Edits to an antibody Fv directed at a molybdopterin synthase sulfur carrier subunit

The starting design was an antibody Fv modelled against the molybdopterin synthase sulfur carrier subunit of Halioglobus japonicus. All structures and effects reported here came from computation and have not been verified by experiment.

Target sequence: MIKVLFFGRVRESLDCAEQAVPFTSGLDLDALQQALIEEGGPSWGDVLTEENMIRAINHEVVDGNPELAEGDEVAFFPPVTGG

Starting design: VH: EVQLVESGGGLIQPGGSLRLSCVVSGFTIDGEVISWIRQAPGKGLEWVSVILTERLTFYADSVKGRFTISRDSSQNTLYLQMNSLRAEDTAVYYCARDGPDGFAWGQGTLVTVSS VL: DIQMTQSPSPLSASVGDRVTITCQASQDISNYLNWYQQKPGKAPKLLIHDASKLQAGVPSRFSGSGSGTDFTFTISSLQPEDIATYYCQQHHELDLTFGGGTKVEIK

Here is the predicted structure of the unmutated complex.
């Protein structure tokens, strides 16, 4: 199982703080995100595909599309532009 | 009930250091988006820093390299370590939590940087 | 940074007047805009969350509207206890930005 966490206005907009996704061999971050959108519907698609959404795996921001491992924790945060 | 209480402010000389604390209750600090925000006397509100995880933090350009945000989950406490303080850092410092019903703020702690 | 432009500043009005404060964002922030009241020596108090959601315990004379880039905060009938500075704040992005504030005074 992959543990998925939503923060800030992402949590608010989805009305969801946490969700579990079954792990399958070869699952990557983009596929996980797509699975969340398919389960949640169009409103989840609107939020999760916003430009510059911050994605993290195990407390580290990722810029690419890495493969996941069993037990990974994935988090979604609103963007940041400064700094 | 959600409550945030800042402390650690005081008078310090330029170049000095202070550590601010924000003790929270009504929620656990883990997994929360919490910011430091400051207000210079007679001025508006300025974002200083935010912590998302232990290793994921962001800072305003004006404090980057000098200030460090951190937290201690066992004490339910947020910190702001302020080094190389300048006169322009004089402000009331607030911690604020981005929660499901909007932002909750502490009452603030005053930092005065003066010789 | 998302710039927040707030007007007017300052504002003088009489008790019972309708007061309107506006806030413009430099880019689309959907409805992720908050309104605060701040009295001297006190922390900002959240009045309105996400453009129009009135906080519990806040009098119904306070309201907010707008989305995208243009937002309005209204006091339908100004009361003496409403003397304060009012701020808008976006939370579309984690690096929060605030309007410059509107100091409301009774003339």

Numbering runs sequentially along each chain, and antibody residues are marked heavy or light. The light chain's CDR-L3 lay along the target's C-terminal tail, Pro78 to Gly83, while light Tyr32 and light His92 met Arg9 in a target helix. Heavy Val33 rested on target Phe7, and heavy Leu52 and Leu56 on target Phe77. Salt bridges joined heavy Glu32 to target Arg11 and heavy Arg55 to target Glu60. Each round edited the template, meaning the best design so far, and was compared with it.

Round 1. Light Ser30Lys caused a large fall in predicted affinity. This CDR-L1 serine had no steady contact with the target, and the lysine variant could not be placed with confidence. The contacts did not explain the loss.

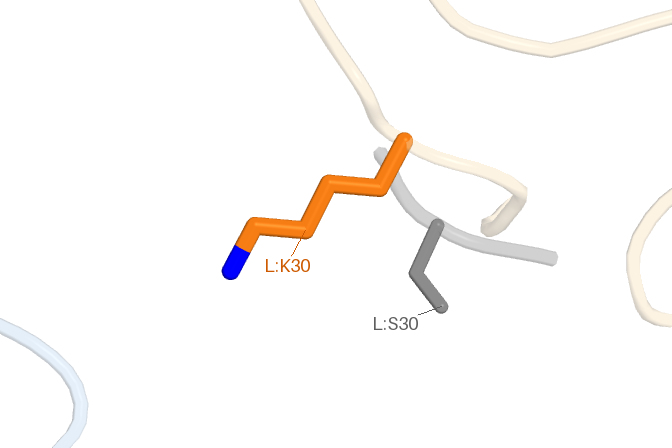
Light Ser30Lys on the template's pose, with no target residue near enough to draw; close-ups show the old side chain in gray, the new in orange and target residues in blue. In every panel, a dashed line is a polar contact in that particular model; the text counts only contacts that most of the models share.

Round 2. With light Asp95Ser, predicted affinity fell steeply. In CDR-L3, the aspartate had lain against target Val80 and hydrogen-bonded to the backbone of Thr81 and Gly82. No reliable pose emerged for serine, which is shorter and uncharged and probably could not hold the tail in the same way.

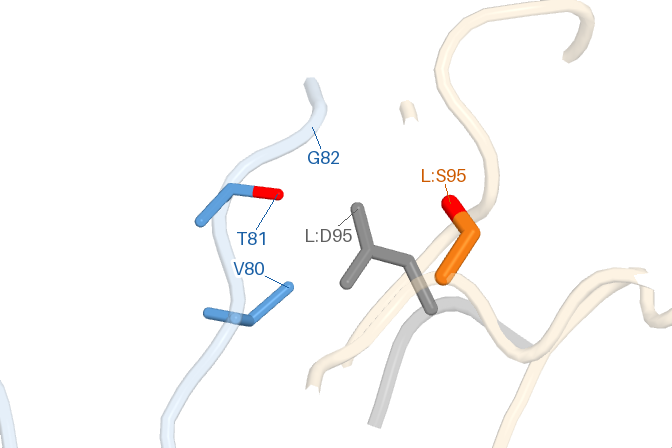
Light Asp95Ser on the template's pose, with target Val80, Thr81 and Gly82.

Round 3. Heavy Leu52Phe lowered predicted affinity sharply. The CDR-H2 leucine had rested on target Phe77, whereas the variant's placement was uncertain. The site may have required the shape of leucine, beyond hydrophobicity alone.

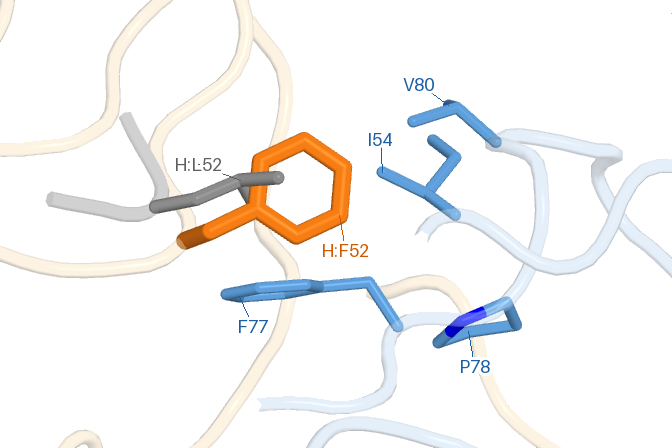
Heavy Leu52Phe, with target Ile54, Phe77, Pro78 and Val80.

Round 4. Predicted affinity fell with light Leu94Glu. This CDR-L3 leucine had packed against target Pro78 and Val80, and its backbone had hydrogen-bonded to that of Pro79. Glutamate gave no dependable pose, plausibly because a charge is costly to bury among nonpolar side chains.

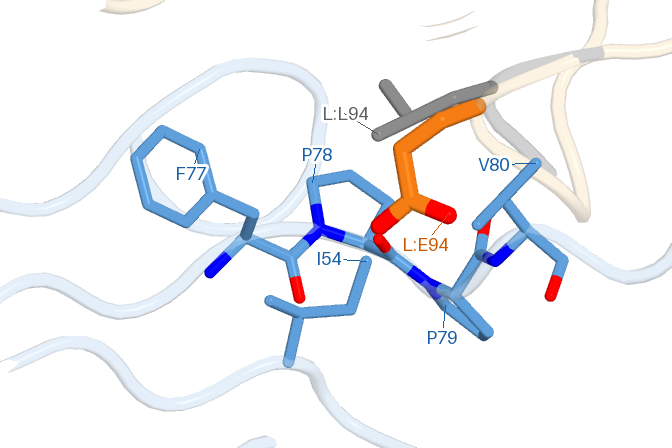
Light Leu94Glu on the template's pose, with target Ile54, Phe77, Pro78, Pro79 and Val80.

Round 5. Light Tyr32Lys reduced predicted affinity. The CDR-L1 tyrosine had packed against target Arg9 and hydrogen-bonded to Ser13, and the variant's position was unresolved. Lysine lacked the ring and hydroxyl that likely suited this spot, and it may have been repelled by the arginine.

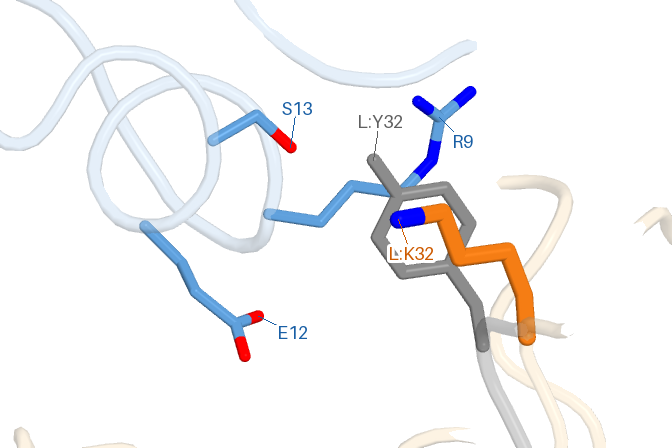
Light Tyr32Lys on the template's pose, with target Arg9, Glu12 and Ser13.

Round 6. Under light Leu94Gln, predicted affinity declined. Glutamine touched target Pro79 and hydrogen-bonded to the Val80 backbone in place of the leucine's contacts. The pose shifted, breaking the salt bridge of heavy Arg55 and bringing heavy Glu32 near the like-charged target Glu12. Even a neutral polar group seemed a poor substitute for nonpolar packing.

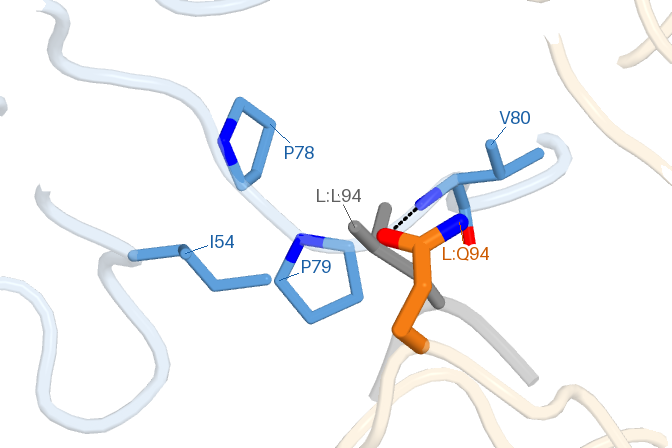
Light Leu94Gln, with the template laid onto the new pose, beside target Ile54, Pro78, Pro79 and Val80.

Round 7. Light Leu94Asn brought a large drop in predicted affinity. No trustworthy pose was found. Asparagine is close to leucine in size but polar, which suggested that the site beside target Pro78 and Val80 depended on hydrophobic character. The starting design remained the template.

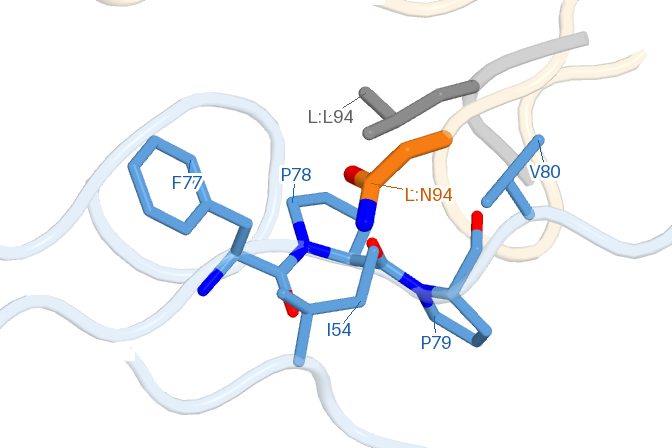
Light Leu94Asn on the template's pose, with target Ile54, Phe77, Pro78, Pro79 and Val80.

Round 8. Heavy Val33Phe raised predicted affinity. In CDR-H1, valine had touched only target Phe7, while phenylalanine also reached Gly8. Heavy Leu52 gained contact with Phe7 and heavy Thr53 hydrogen-bonded to target His59, although the salt bridge of heavy Arg55 was lost. Longer reach toward the loop at Gly8 probably helped, and the edit was carried forward.

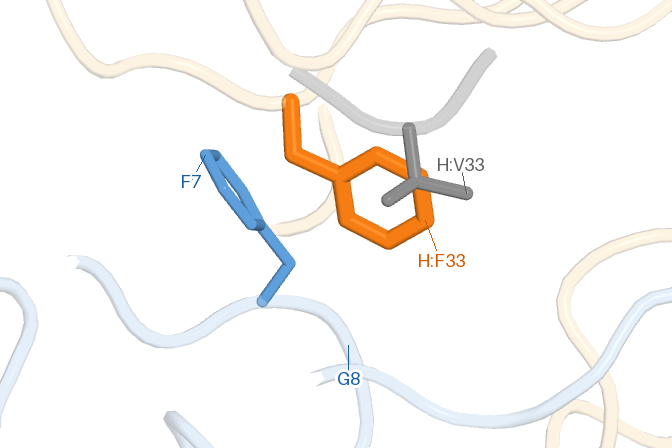
Heavy Val33Phe, with target Phe7 and Gly8.

Round 9. Predicted affinity fell heavily with light Leu94Pro. In the template, the leucine contacted target Phe77, Pro78 and Val80 and kept its backbone bond to Pro79. The variant could not be positioned reliably. Proline is nonpolar, but its ring constrains the backbone and removes the amide hydrogen, so it may have disrupted both packing and bonding.

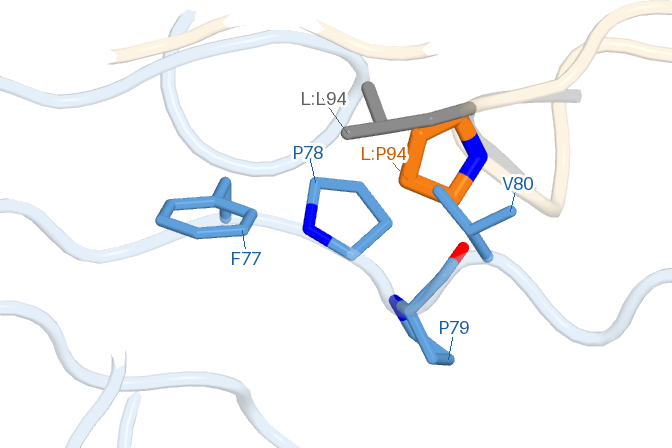
Light Leu94Pro on the template's pose, with target Phe77, Pro78, Pro79 and Val80.

Round 10. Heavy Leu56Thr lowered predicted affinity. The CDR-H2 leucine had packed against target His59 and Phe77, but threonine met only Val61. Despite new contacts elsewhere, heavy Thr53 lost its hydrogen bond to His59 and heavy Phe58 left Phe77. The smaller, more polar residue apparently seated the loop less well.

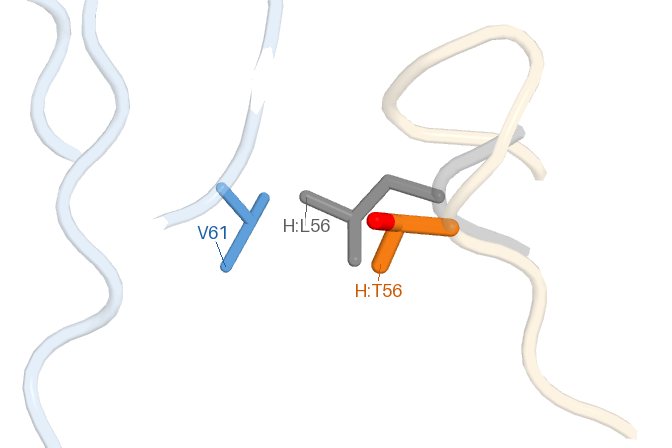
Heavy Leu56Thr, with the template laid onto the new pose, beside target Val61.

Round 11. With light His92Tyr, predicted affinity rose. Both residues at this CDR-L3 position packed against target Arg9 and hydrogen-bonded to it through their backbone, and heavy Asp61 newly touched target Gly83. The largely unchanged contacts left the gain unexplained, though a larger aromatic face may suit arginine better. The edit joined heavy Phe33 in the template.

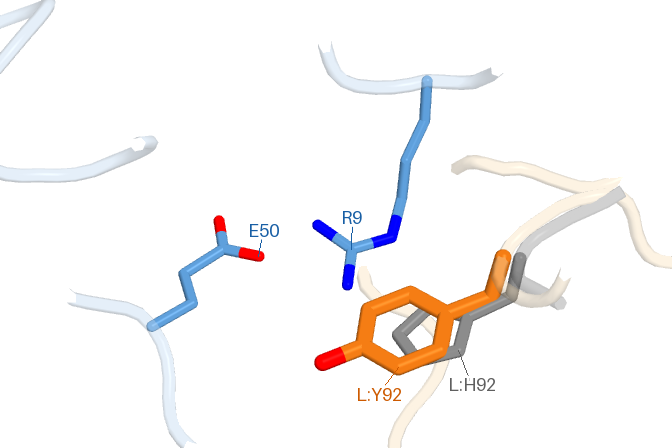
Light His92Tyr, with target Arg9 and Glu50.

Round 12. Light Tyr32Met produced a steep fall in predicted affinity. Methionine still lay against target Arg9 but lost the hydrogen bond to Ser13, and a new bond from light His91 to target Glu12 did not compensate. As with lysine, a flexible chain seemed unable to replace the tyrosine's ring and hydroxyl.

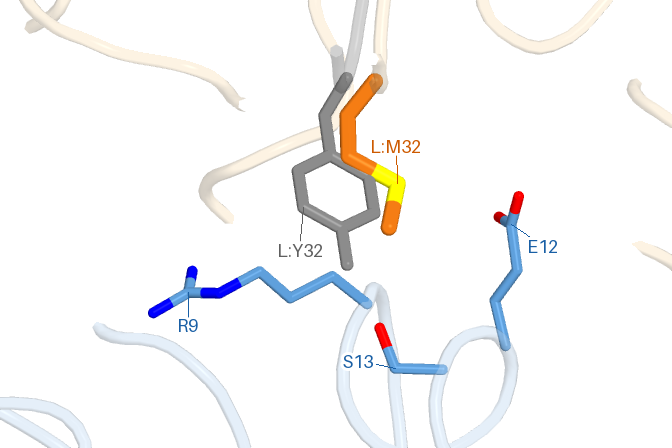
Light Tyr32Met, with target Arg9, Glu12 and Ser13.

Round 13. For heavy Leu56Tyr, predicted affinity fell substantially. Tyrosine kept the leucine's contacts with target His59 and Phe77, added Ala56 and Ala75, and hydrogen-bonded to the His59 backbone. However, heavy Thr53 lost both its packing and its bond with His59. The ring may have gained its contacts by displacing that neighbour.

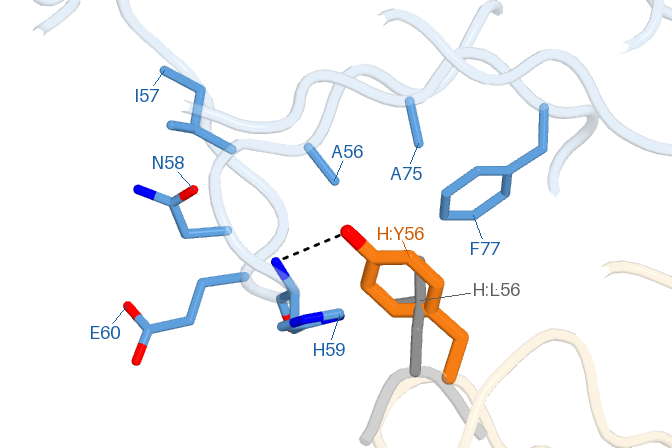
Heavy Leu56Tyr, with target Ala56, His59, Ala75, Phe77 and nearby residues.

Round 14. Light Asp95Tyr decreased predicted affinity. Tyrosine spread over target Val80, Gly82 and Gly83 but made neither of the aspartate's hydrogen bonds to the Thr81 and Gly82 backbone. Together with the serine result, this suggested that the exposed backbone of the tail favored a carboxylate over added bulk.

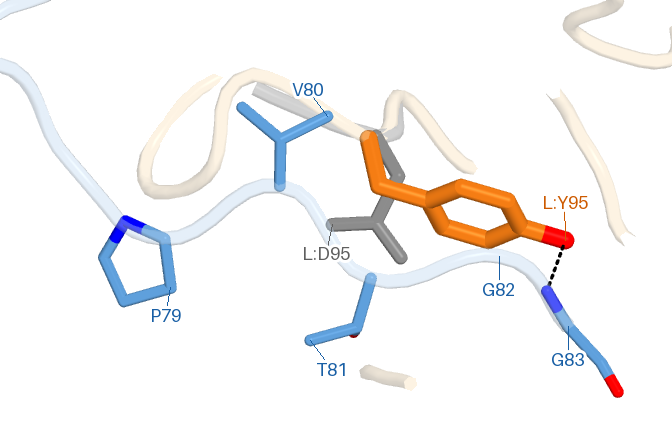
Light Asp95Tyr, with target Pro79 through Gly83.

Round 15. Heavy Asp98Lys cut predicted affinity severely. The CDR-H3 aspartate had sat near the like-charged target Glu12. Lysine packed against that glutamate and formed a salt bridge with it, and light His91 also gained a hydrogen bond to it. These apparently favorable contacts did not account for the loss, although the aspartate may have supported the shape of its own loop.

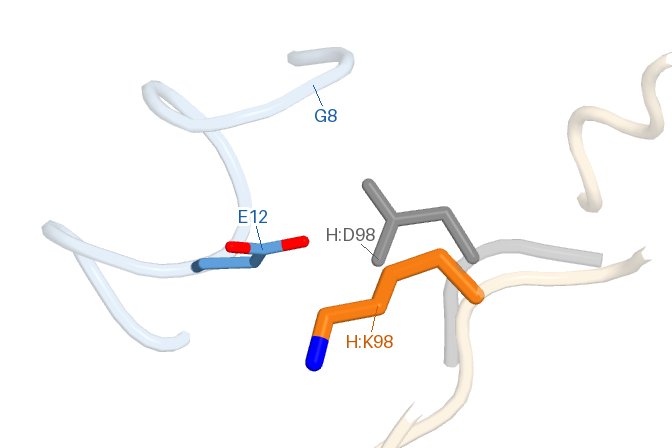
Heavy Asp98Lys, with target Gly8 and Glu12.

Round 16. A large fall in predicted affinity followed heavy Leu52Met. Methionine touched target Phe7 and Phe77, as leucine had. Yet heavy Phe33 lost its packing against target Phe7 and Arg11, and heavy Arg97 came close to the like-charged Arg11. As with phenylalanine, the branched shape of leucine appeared hard to replace, perhaps because it kept neighbouring residues in position.

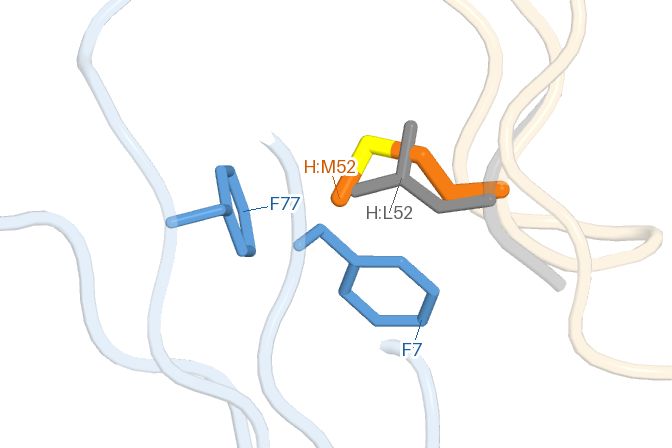
Heavy Leu52Met, with target Phe7 and Phe77.

Round 17. Heavy Phe33Glu increased predicted affinity. Glutamate gave up the ring's packing against target Phe7, Gly8 and Arg11 and hydrogen-bonded to the Gly8 backbone instead. Heavy Arg55 regained its salt bridge to target Glu60, and heavy Leu56 reached target Ala56. Both replacements for the original valine extended to Gly8, whose exposed backbone seemed to prefer a polar partner. Glutamate replaced phenylalanine in the template.

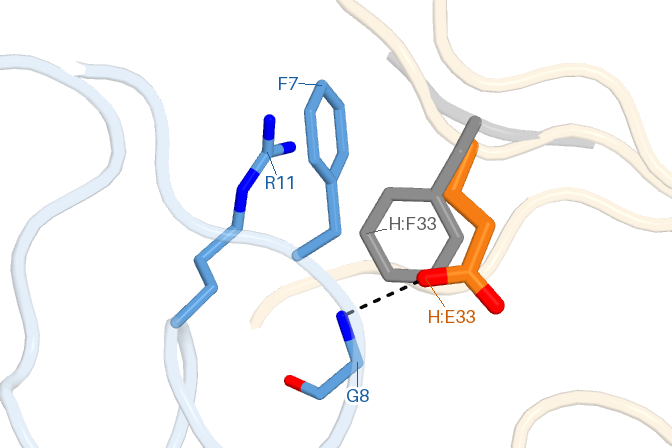
Heavy Phe33Glu, with target Phe7, Gly8 and Arg11.

Round 18. With heavy Leu56Arg, predicted affinity dropped sharply. Arginine contacted target Val61 in place of Ala56, His59 and Phe77. In CDR-H1, heavy Gly31 and Glu32 lost their bonds to target Arg11, and heavy Glu33 lost its bond to Gly8. A long, charged side chain probably fitted this largely nonpolar patch poorly and unsettled the adjacent loop.

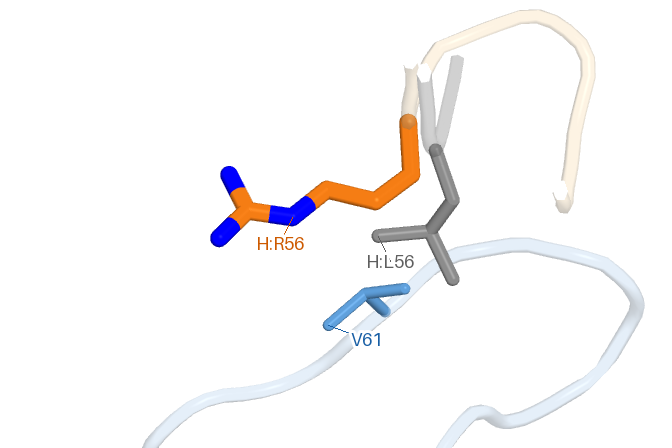
Heavy Leu56Arg, with the template laid onto the new pose, beside target Val61.

The best design overall came from round 17 and differed from the start by heavy Val33Glu + light His92Tyr. Its predicted affinity was far higher than that of the starting design, and its interface was modelled with confidence.

Final design: VH: EVQLVESGGGLIQPGGSLRLSCVVSGFTIDGEEISWIRQAPGKGLEWVSVILTERLTFYADSVKGRFTISRDSSQNTLYLQMNSLRAEDTAVYYCARDGPDGFAWGQGTLVTVSS VL: DIQMTQSPSPLSASVGDRVTITCQASQDISNYLNWYQQKPGKAPKLLIHDASKLQAGVPSRFSGSGSGTDFTFTISSLQPEDIATYYCQQHYELDLTFGGGTKVEIK

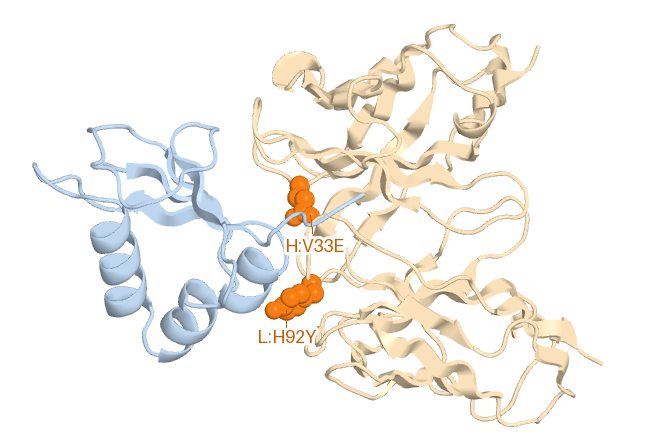
The final complex, with the target in pale blue, the binder in pale orange and the side chains that differ from the start as orange spheres.

Against this target, the predictions favored leucine at heavy 52, heavy 56 and light 94, covering the nonpolar surface around target Phe7, Phe77, Pro78 and Val80. They favored carboxylates facing exposed target backbone, with heavy Glu33 at Gly8 and light Asp95 at Thr81 and Gly82. Around target Arg9 they favored tyrosines at light 32 and light 92, the former also bonding to Ser13. The best design further paired heavy Glu32 with target Arg11, heavy Arg55 with Glu60 and heavy Thr53 with His59, though those binder positions were never edited.

The predictions disfavored polar residues or proline at light 94, every tested replacement for the two CDR-H2 leucines, flexible chains at light 32, and serine or tyrosine at light 95. Lysine was also disfavored at light 30 and heavy 98. Extra packing or a new salt bridge was no guarantee of higher predicted affinity, so an edit was best judged by what happened across the whole interface.